# Side-chain replacements in a minibinder for 5-formyltetrahydrofolate cyclo-ligase

The target is 5-formyltetrahydrofolate cyclo-ligase from Streptococcus.

Target sequence: MKKILRQQTLHQLKALSPAEKQLKDHRLTSAFLASKVYQQSQILALFLAMPFEFDTSVIIQQAQADGKQVLVPKTYGQGRMDFVTYDPDALQVSSFGVREPISDLTVDKEVIDLMLVPGLIWNKEGYRIGYGGGYYDRYLLDFKGRTISLCYAFQQQAFEAEPHDIPVQEVIYESNI

Starting binder sequence: SLDTPEGRAQYRMNEFLYDQTKAGIAFLEELLKETAEEIRERGTPEAREFYRLLMEEYNNFQADLRELKAALAQ

Modelled complex:
């Protein structure tokens, strides 16, 4: 049952020591930055992490240093989400205690080259179990850019996708590093 | 309306959002439970603020669920 999988995985995430998490984040970050999809991208949609999530901060910093445009999500309720240019000085705390932009100057979905898609659990087919709300699945229905996720070894699990679920095109599994 | 393709698509979207909102409430309940235990054990200002923010989100999801339930009953 997906509820049990969420519960077990959340416990594993919160049980990571700082040293374990830093090592996992470093491995996945290095693999992502070396990937062809990252290197070819110009306009990236990246999420801002909760404390127990994969820490995207190094990826964000590197993307800016590489001259790429970084976008971060803003949610508007009932599964509606859009992306805004990242400005670290213009953030507020919102859904799930996650930082989001204060601005409503959203960037068109059609210009986004690559999206790093968060989740709690991934299966072999690239489907995700998320935190709820359906924000990424709804957004991805008509998204034409590339999608990628980063998955700790314990976040890779077997489950059957639901009819509205949209798989990500690529997953970097820690298990395969 | 269910008589048009647009109405049927909207109804299916609302069914999806209803299910996802229920899943989000369940996840928030788990986060609230674990954060409450963290507060009892360590009592940090950070844990208390996180709990407060989770409660705000929980209330928003509950309101969304009520709206979606009403929309699906039509």
């Amino acid at each position: 049952m997906k509820k049990i999988l969420r519960q077990q995985t959340l416990h594993q995430l919160k049980a990571l020591s700082p040293a374990e998490k830093q090592l996992k984040d470093h491995r996945l970050t290095s693999a992502f930055l070396a990937s062809k999809v990252y290197q070819q991208s110009q306009i990236l949609a990246l999420f801002l992490a909760m404390p127990f999530e994969f820490d995207t901060s190094v990826i964000i910093q590197q993307a800016q240093a590489d001259g790429k445009q970084v976008l971060v999500p803003k949610t508007y309720g009932q599964g509606r989400m859009d992306f805004v240019t990242y400005d670290p000085d213009a953030l507020q705390v919102s859904s799930f205690g996650v930082r989001e932009p204060i601005s409503d100057l959203t960037v068109d979905k059609e210009v986004i080259d690559l999206m790093l898609v968060p989740g709690l659990i991934w299966n072999k087919e690239g489907y995700r179990i998320g935190y709820g709300g359906g924000y990424y699945d709804r957004y991805l229905l008509d998204f034409k850019g590339r999608t990628i996720s980063l998955c700790y070894a314990f976040q890779q699990q077997a489950f059957e996708a639901e009819p509205h679920d949209i798989p990500v095109q690529e997953v970097i599994y820690e298990s395969n590093i | 309306s269910l008589d048009t393709p647009e109405g049927r698509a909207q109804y299916r979207m609302n069914e999806f959002l209803y299910d996802q909102t229920k899943a989000g409430i369940a996840f928030l309940e788990e986060l609230l439970k674990e954060t409450a235990e963290e507060i009892r054990e360590r009592g940090t200002p950070e844990a208390r603020e996180f709990y407060r923010l989770l409660m705000e989100e929980y209330n928003n999801f509950q309101a969304d669920l009520r709206e979606l339930k009403a929309a699906l009953a039509q």

All structures and binding effects described here are predicted rather than measured.

## Mutant 1: L53->Y

L53, in the binder's second helix, rests against target V93 and G97. When L53->Y is introduced, the predicted complex is far weaker than with the starting design. No reliable pose emerges, so we can only suspect that the larger ring fits poorly in this version of the interface. The starting design stays.

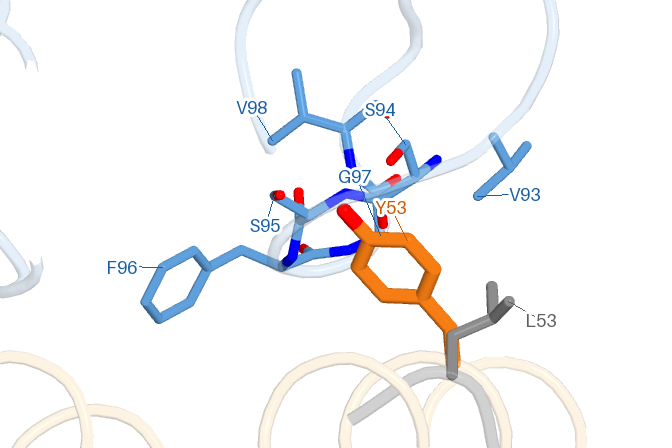
L53->Y overlaid on the earlier pose, with the old side chain gray, the new one orange and target residues V93 to V98 blue. Only one of the repeated predictions is pictured each time, with dashes for its possible hydrogen bonds; the discussion ignores those that don't recur across predictions.

## Mutant 2: T21->H and E30->H

In the binder's first helix, T21 grazes target G133, and E30 lies against target Q7 and L10. Predicted affinity for the variant with T21->H and E30->H goes down, and neither is kept. The binder cannot be placed with confidence, leaving no contacts to tell us which histidine is responsible.

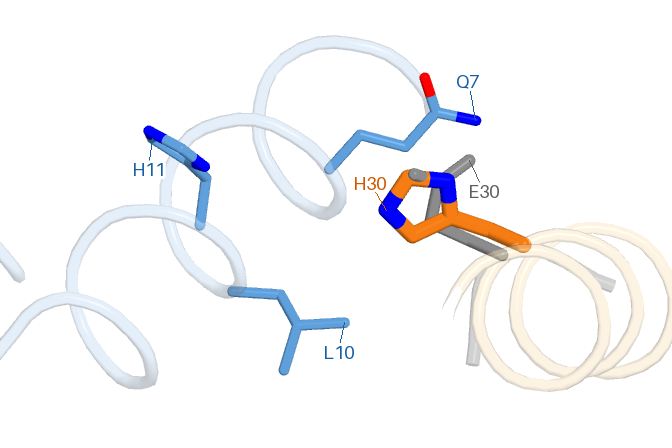
E30->H beside target Q7, L10 and H11.

## Mutant 3: F16->L and D64->H

Binder F16 touches target G134, D137 and H164, while binder D64 hydrogen-bonds to the backbone of target Q78. Once F16->L and D64->H are introduced, the modelled interaction weakens, and the pair is dropped. The pose is uncertain, but losing either the broad aromatic surface or the carboxylate's hydrogen bond could account for the decline.

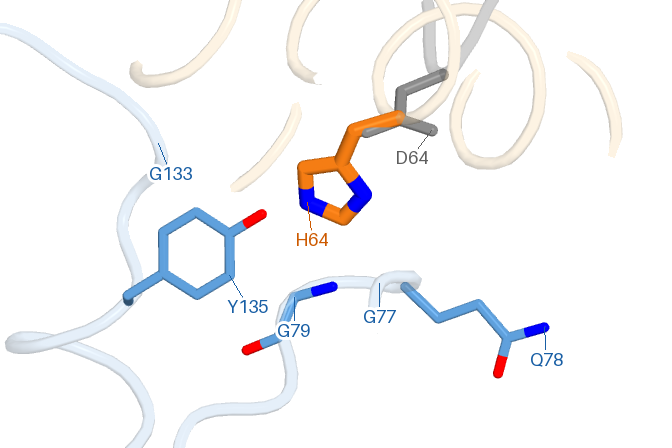
D64->H near target G77, Q78 and G79.

## Mutant 4: F27->K

Binder F27 sits among target L10, F96, L120 and Y131. With F27->K, the binder is predicted to be a far weaker hit than the starting design, so phenylalanine stays. There is no trustworthy pose, but burying a charged amine among these largely nonpolar side chains would probably be costly.

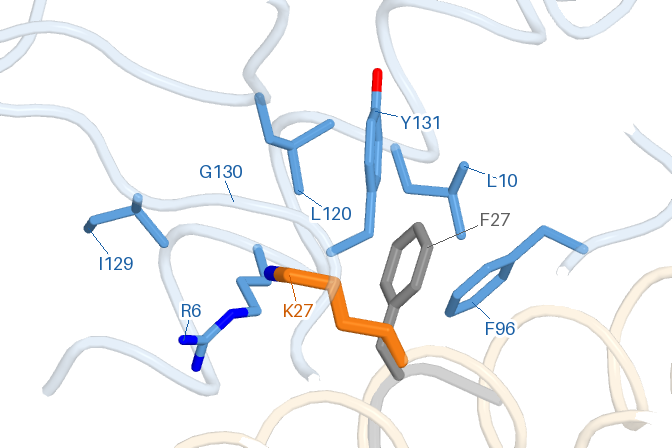
F27->K overlaid on the earlier pose, among target L10, F96, L120 and Y131.

## Mutant 5: D64->Y and L68->T

Binder D64 and L68 both face target Q78, the first bonding to its backbone and the second just brushing it. The variant with D64->Y and L68->T seems, by prediction, to bind much less strongly than the starting design, and is set aside. Its geometry is unresolved. Both mutants lacking D64 lose ground, which suggests that its hydrogen bond matters, though each carries a second replacement.

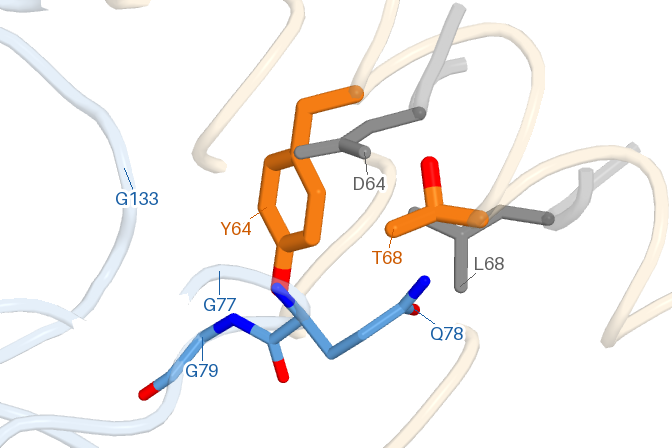
D64->Y and L68->T with target G77, Q78 and G79.

## Mutant 6: Q20->E

Binder Q20 lies over target G133 and G134, with a main-chain hydrogen bond to the backbone of G133. When Q20->E is introduced, the predicted complex is far tighter, and this becomes the best design so far.

E20 keeps those contacts and adds a hydrogen bond to the backbone of target G134. Glycines leave their backbone amides accessible, and a carboxylate probably suits such a loop better than a neutral amide does. That apparently outweighs the like charge of target D137 nearby.

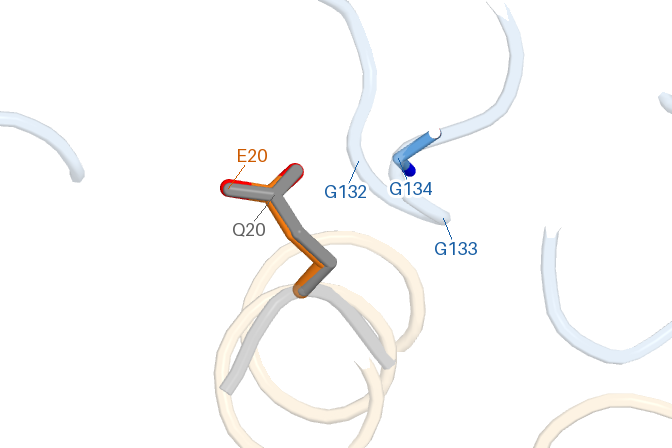
Q20->E next to target G132, G133 and G134.

## Mutant 7: E34->M and E67->D

Binder E34 now leans on target L10 and K14, and binder E67 hydrogen-bonds to target Q78. Predicted affinity for the variant with E34->M and E67->D goes up, and both are carried forward.

M34 reaches target H11 as well as L10 and K14. The shorter D67 loses its hydrogen bond, while binder L68 settles against target Q78. Methionine plausibly makes a better partner for the leucine and the lysine's aliphatic stem, but the two replacements are not tested apart.

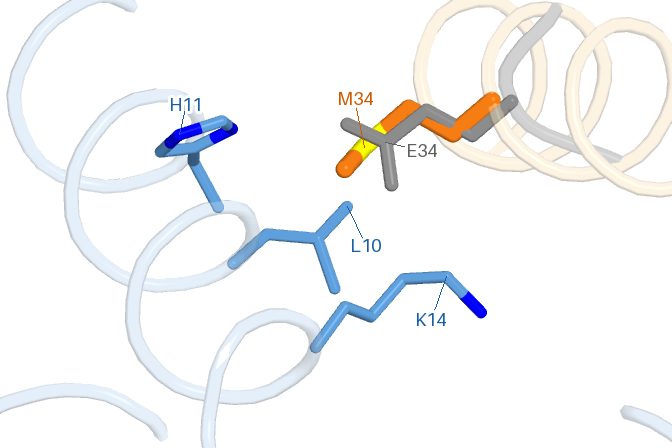
E34->M facing target L10, H11 and K14.

## Mutant 8: F27->Y and M34->Q

Binder F27 is surrounded by target L10, F52, F96, L120 and Y131, and binder M34 covers target L10, H11 and K14. Once F27->Y and M34->Q are introduced, the computed interaction weakens sharply, and both are discarded.

Y27 loses target F52 and Q34 loses target H11, although binder E30 gains a hydrogen bond to target Q7. Each replacement brings a polar group to a mostly nonpolar contact, so either could be paying to shed water.

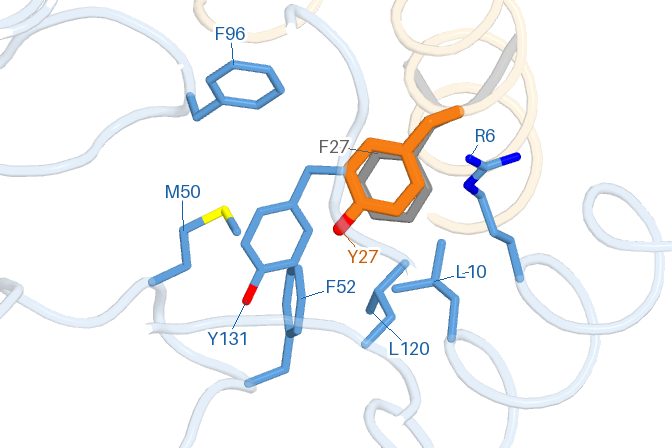
F27->Y among target L10, F52, F96, L120 and Y131.

## Mutant 9: E57->S and F61->H

Binder E57 hydrogen-bonds to target S95 and touches target F96, while binder F61 meets target F96 and G133. With E57->S and F61->H, the binder is predicted to be comparable to the best design so far, which is retained.

S57 bonds to the backbone of target F96 instead, and H61 loses target G133. Elsewhere, binder F50 picks up target F52, and binder D64 picks up target G77. The gains and losses may simply cancel.

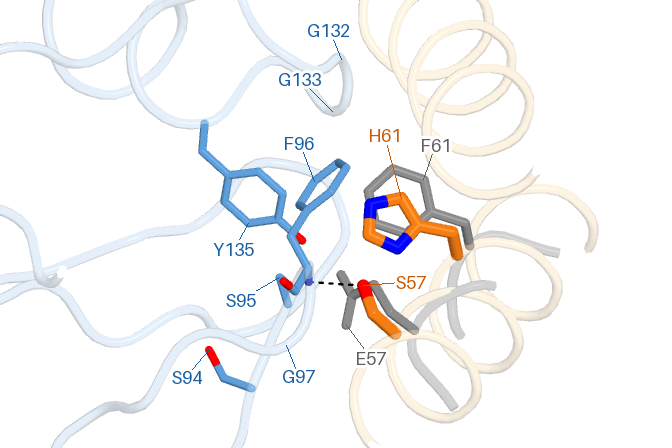
E57->S and F61->H with target S95, F96 and G133.

## Mutant 10: M34->L and L53->Y

Binder M34 contacts target L10, H11 and K14, and binder L53 contacts target V93 and G97. In the predictions, the variant with M34->L and L53->Y appears to bind more strongly than the best design so far, and takes its place.

L34 keeps the same partners, but Y53 moves to target V98 and the surrounding contacts reorganize. Binder F50 gains target M50 and F52, and binder E49 gains target F96. Binder L28 and L54 leave F96, and binder E57 loses its bond to target S95.

L53->Y alone is very damaging in the starting design. Either the intervening replacements let the tyrosine be accommodated, or L34 more than covers its cost.

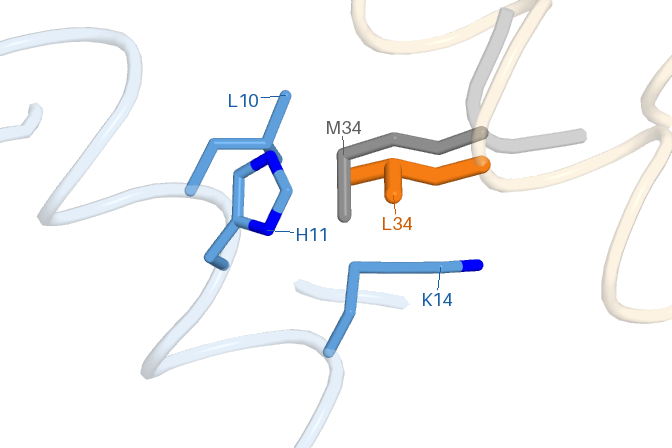
M34->L alongside target L10, H11 and K14.

## Mutant 11: M13->Q and G24->M

Binder M13 lies against target R138, while binder G24 only skims target Y131, G132 and G133. When M13->Q and G24->M are introduced, the modelled complex is far weaker, so neither is kept.

Q13 hardly reaches R138, and M24 presses against target F96, Y131 and G132. Other contacts form, but binder E49, F50 and Y53 lose target F96, M50 and V98, respectively. Bulk at position 24 may shift the binder's seating, though the diminished R138 contact could matter too.

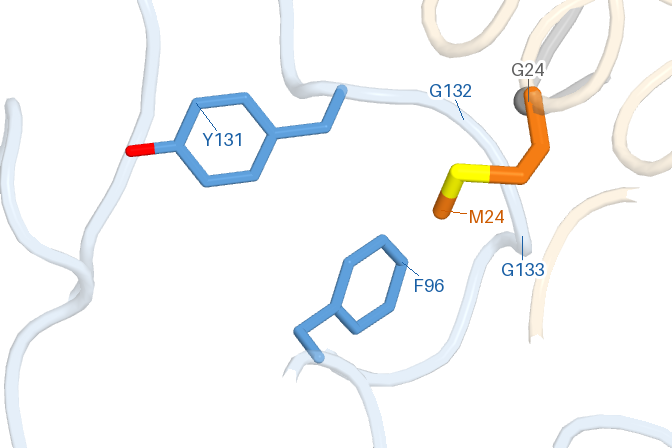
G24->M near target F96, Y131, G132 and G133.

## Mutant 12: R52->A

Binder R52 rests on target F96. Predicted affinity for the R52->A variant stays about the same, and arginine is retained. Alanine makes no consistent contact with the target, so the arginine's contact probably contributes little.

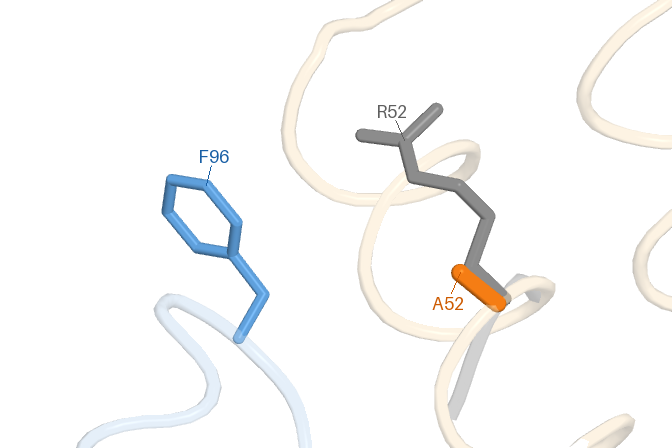
R52->A with target F96.

## Mutant 13: Y11->R and A63->Q

Neither Y11, in the binder's first helix, nor A63, in its second, has a lasting contact with the target. Once Y11->R and A63->Q are introduced, the predicted interaction persists essentially unaltered, and they are not adopted. The new side chains find no stable partner either, as expected for positions outside the interface.

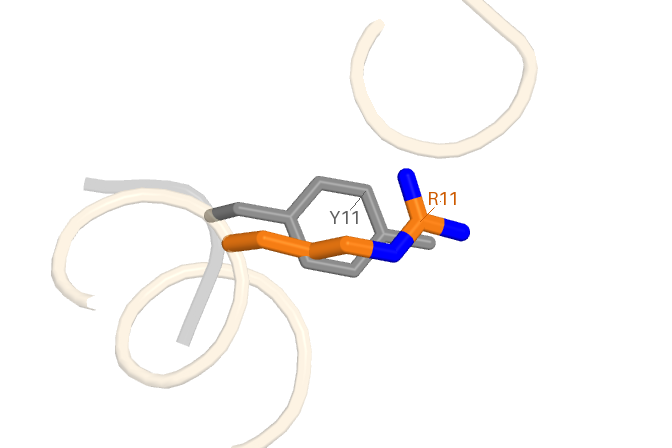
Y11->R, with no target residue near enough to draw.

## Mutant 14: L17->F and G24->A

Binder L17 touches target Q78, and binder G24 is just within reach of the target loop from Y131 to G133. With L17->F and G24->A, the binder is predicted to be a weaker hit than the best design so far, and both are dropped.

F17 trades Q78 for target G79, G134 and R138, and A24 meets target G132. Binder M13 loses R138, and binder L68 loses Q78. The ring may displace its neighbours, or even a methyl at position 24 may crowd the loop.

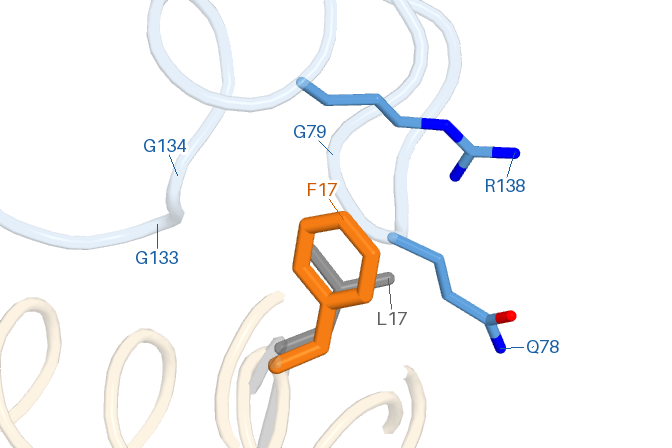
L17->F amid target Q78, G79, G134 and R138.

## Mutant 15: E20->Q and Y53->L

Binder E20 sits on target G133 and G134, and binder Y53 on target V98. Restoring the starting residues with E20->Q and Y53->L gives a variant expected to bind less strongly than the best design so far, so E20 and Y53 remain.

Q20 keeps the main-chain bond to G133, and L53 returns to target V93 and G97. Binder F27 and L28 regain target F96, while binder E49 loses it and binder F50 loses target M50 and F52. The decline fits a preference for glutamate at position 20, but leaves the tyrosine's own contribution open.

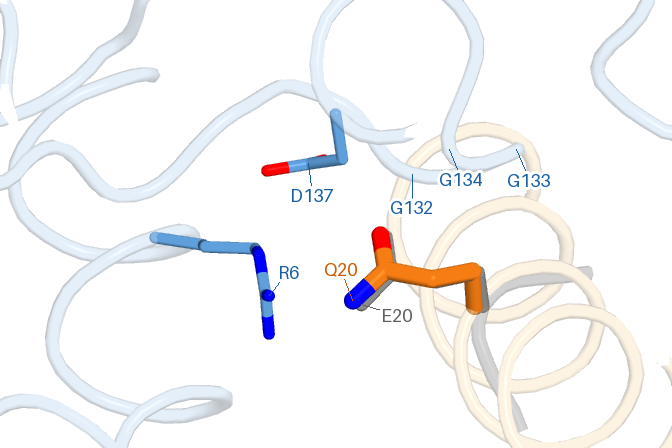
E20->Q beside target G133, G134 and D137.

## Mutant 16: F27->I

Binder F27 nestles among target L10, F52, L120 and Y131. When F27->I is introduced, the predicted complex is about as tight as before, and phenylalanine stays. I27 touches only target R6 and Y131, while binder T35 gains a hydrogen bond to target K14. Taken with the lysine and tyrosine variants, this suggests that being nonpolar matters more here than being aromatic.

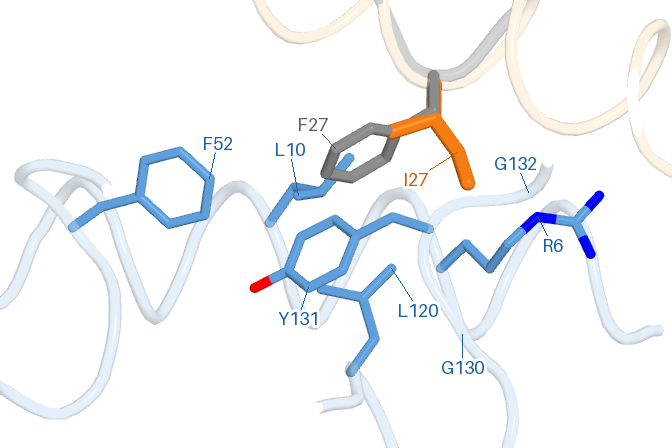
F27->I among target R6, L10, F52, L120 and Y131.

## The best design and what the target wants

The best design overall is mutant 10, predicted to bind far more strongly than the start. Its net replacements are Q20->E, E34->L, L53->Y and E67->D.

Final binder sequence: SLDTPEGRAQYRMNEFLYDETKAGIAFLEELLKLTAEEIRERGTPEAREFYRYLMEEYNNFQADLRDLKAALAQ

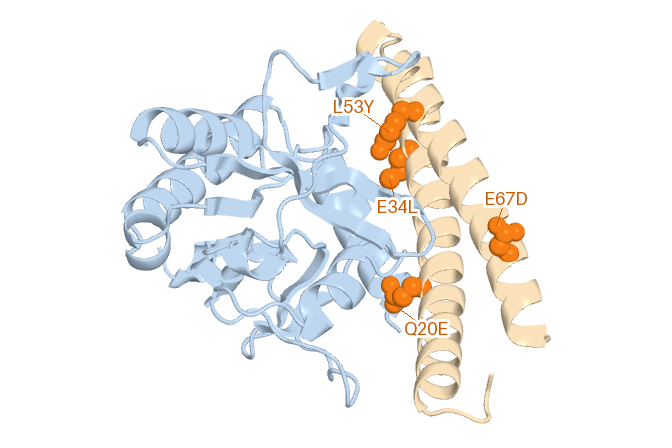
The final complex, with the target pale blue, the binder pale orange and side chains that differ from the start as orange spheres.

On the binder's first helix, the predictions most clearly favor glutamate at position 20, against target G133 and G134, although its extra hydrogen bond to G134 is absent from the final model. They also favor a nonpolar residue at 27, phenylalanine or isoleucine, beside target Y131. Leucine or methionine appears to suit position 34, over target L10, H11 and K14, though that evidence comes from paired replacements. Around these, binder M13 and F16 cover target R138 and D137, binder L31 meets target L10 and F52, and binder E38 forms a salt bridge with target K14.

On the second helix, the favored model places binder F50 against target M50, P51 and F52, and binder D64 on the backbone of target Q78. Tyrosine at 53 is supported only together with the other retained replacements. Binder positions 11, 52, 57, 61 and 63 tolerate the changes tried.

Above all, the predictions argue against lysine at binder position 27. Less certainly, because these changes come in pairs, they disfavor added polarity at 27 and 34, anything larger than glycine at 24, and giving up the aspartate at 64.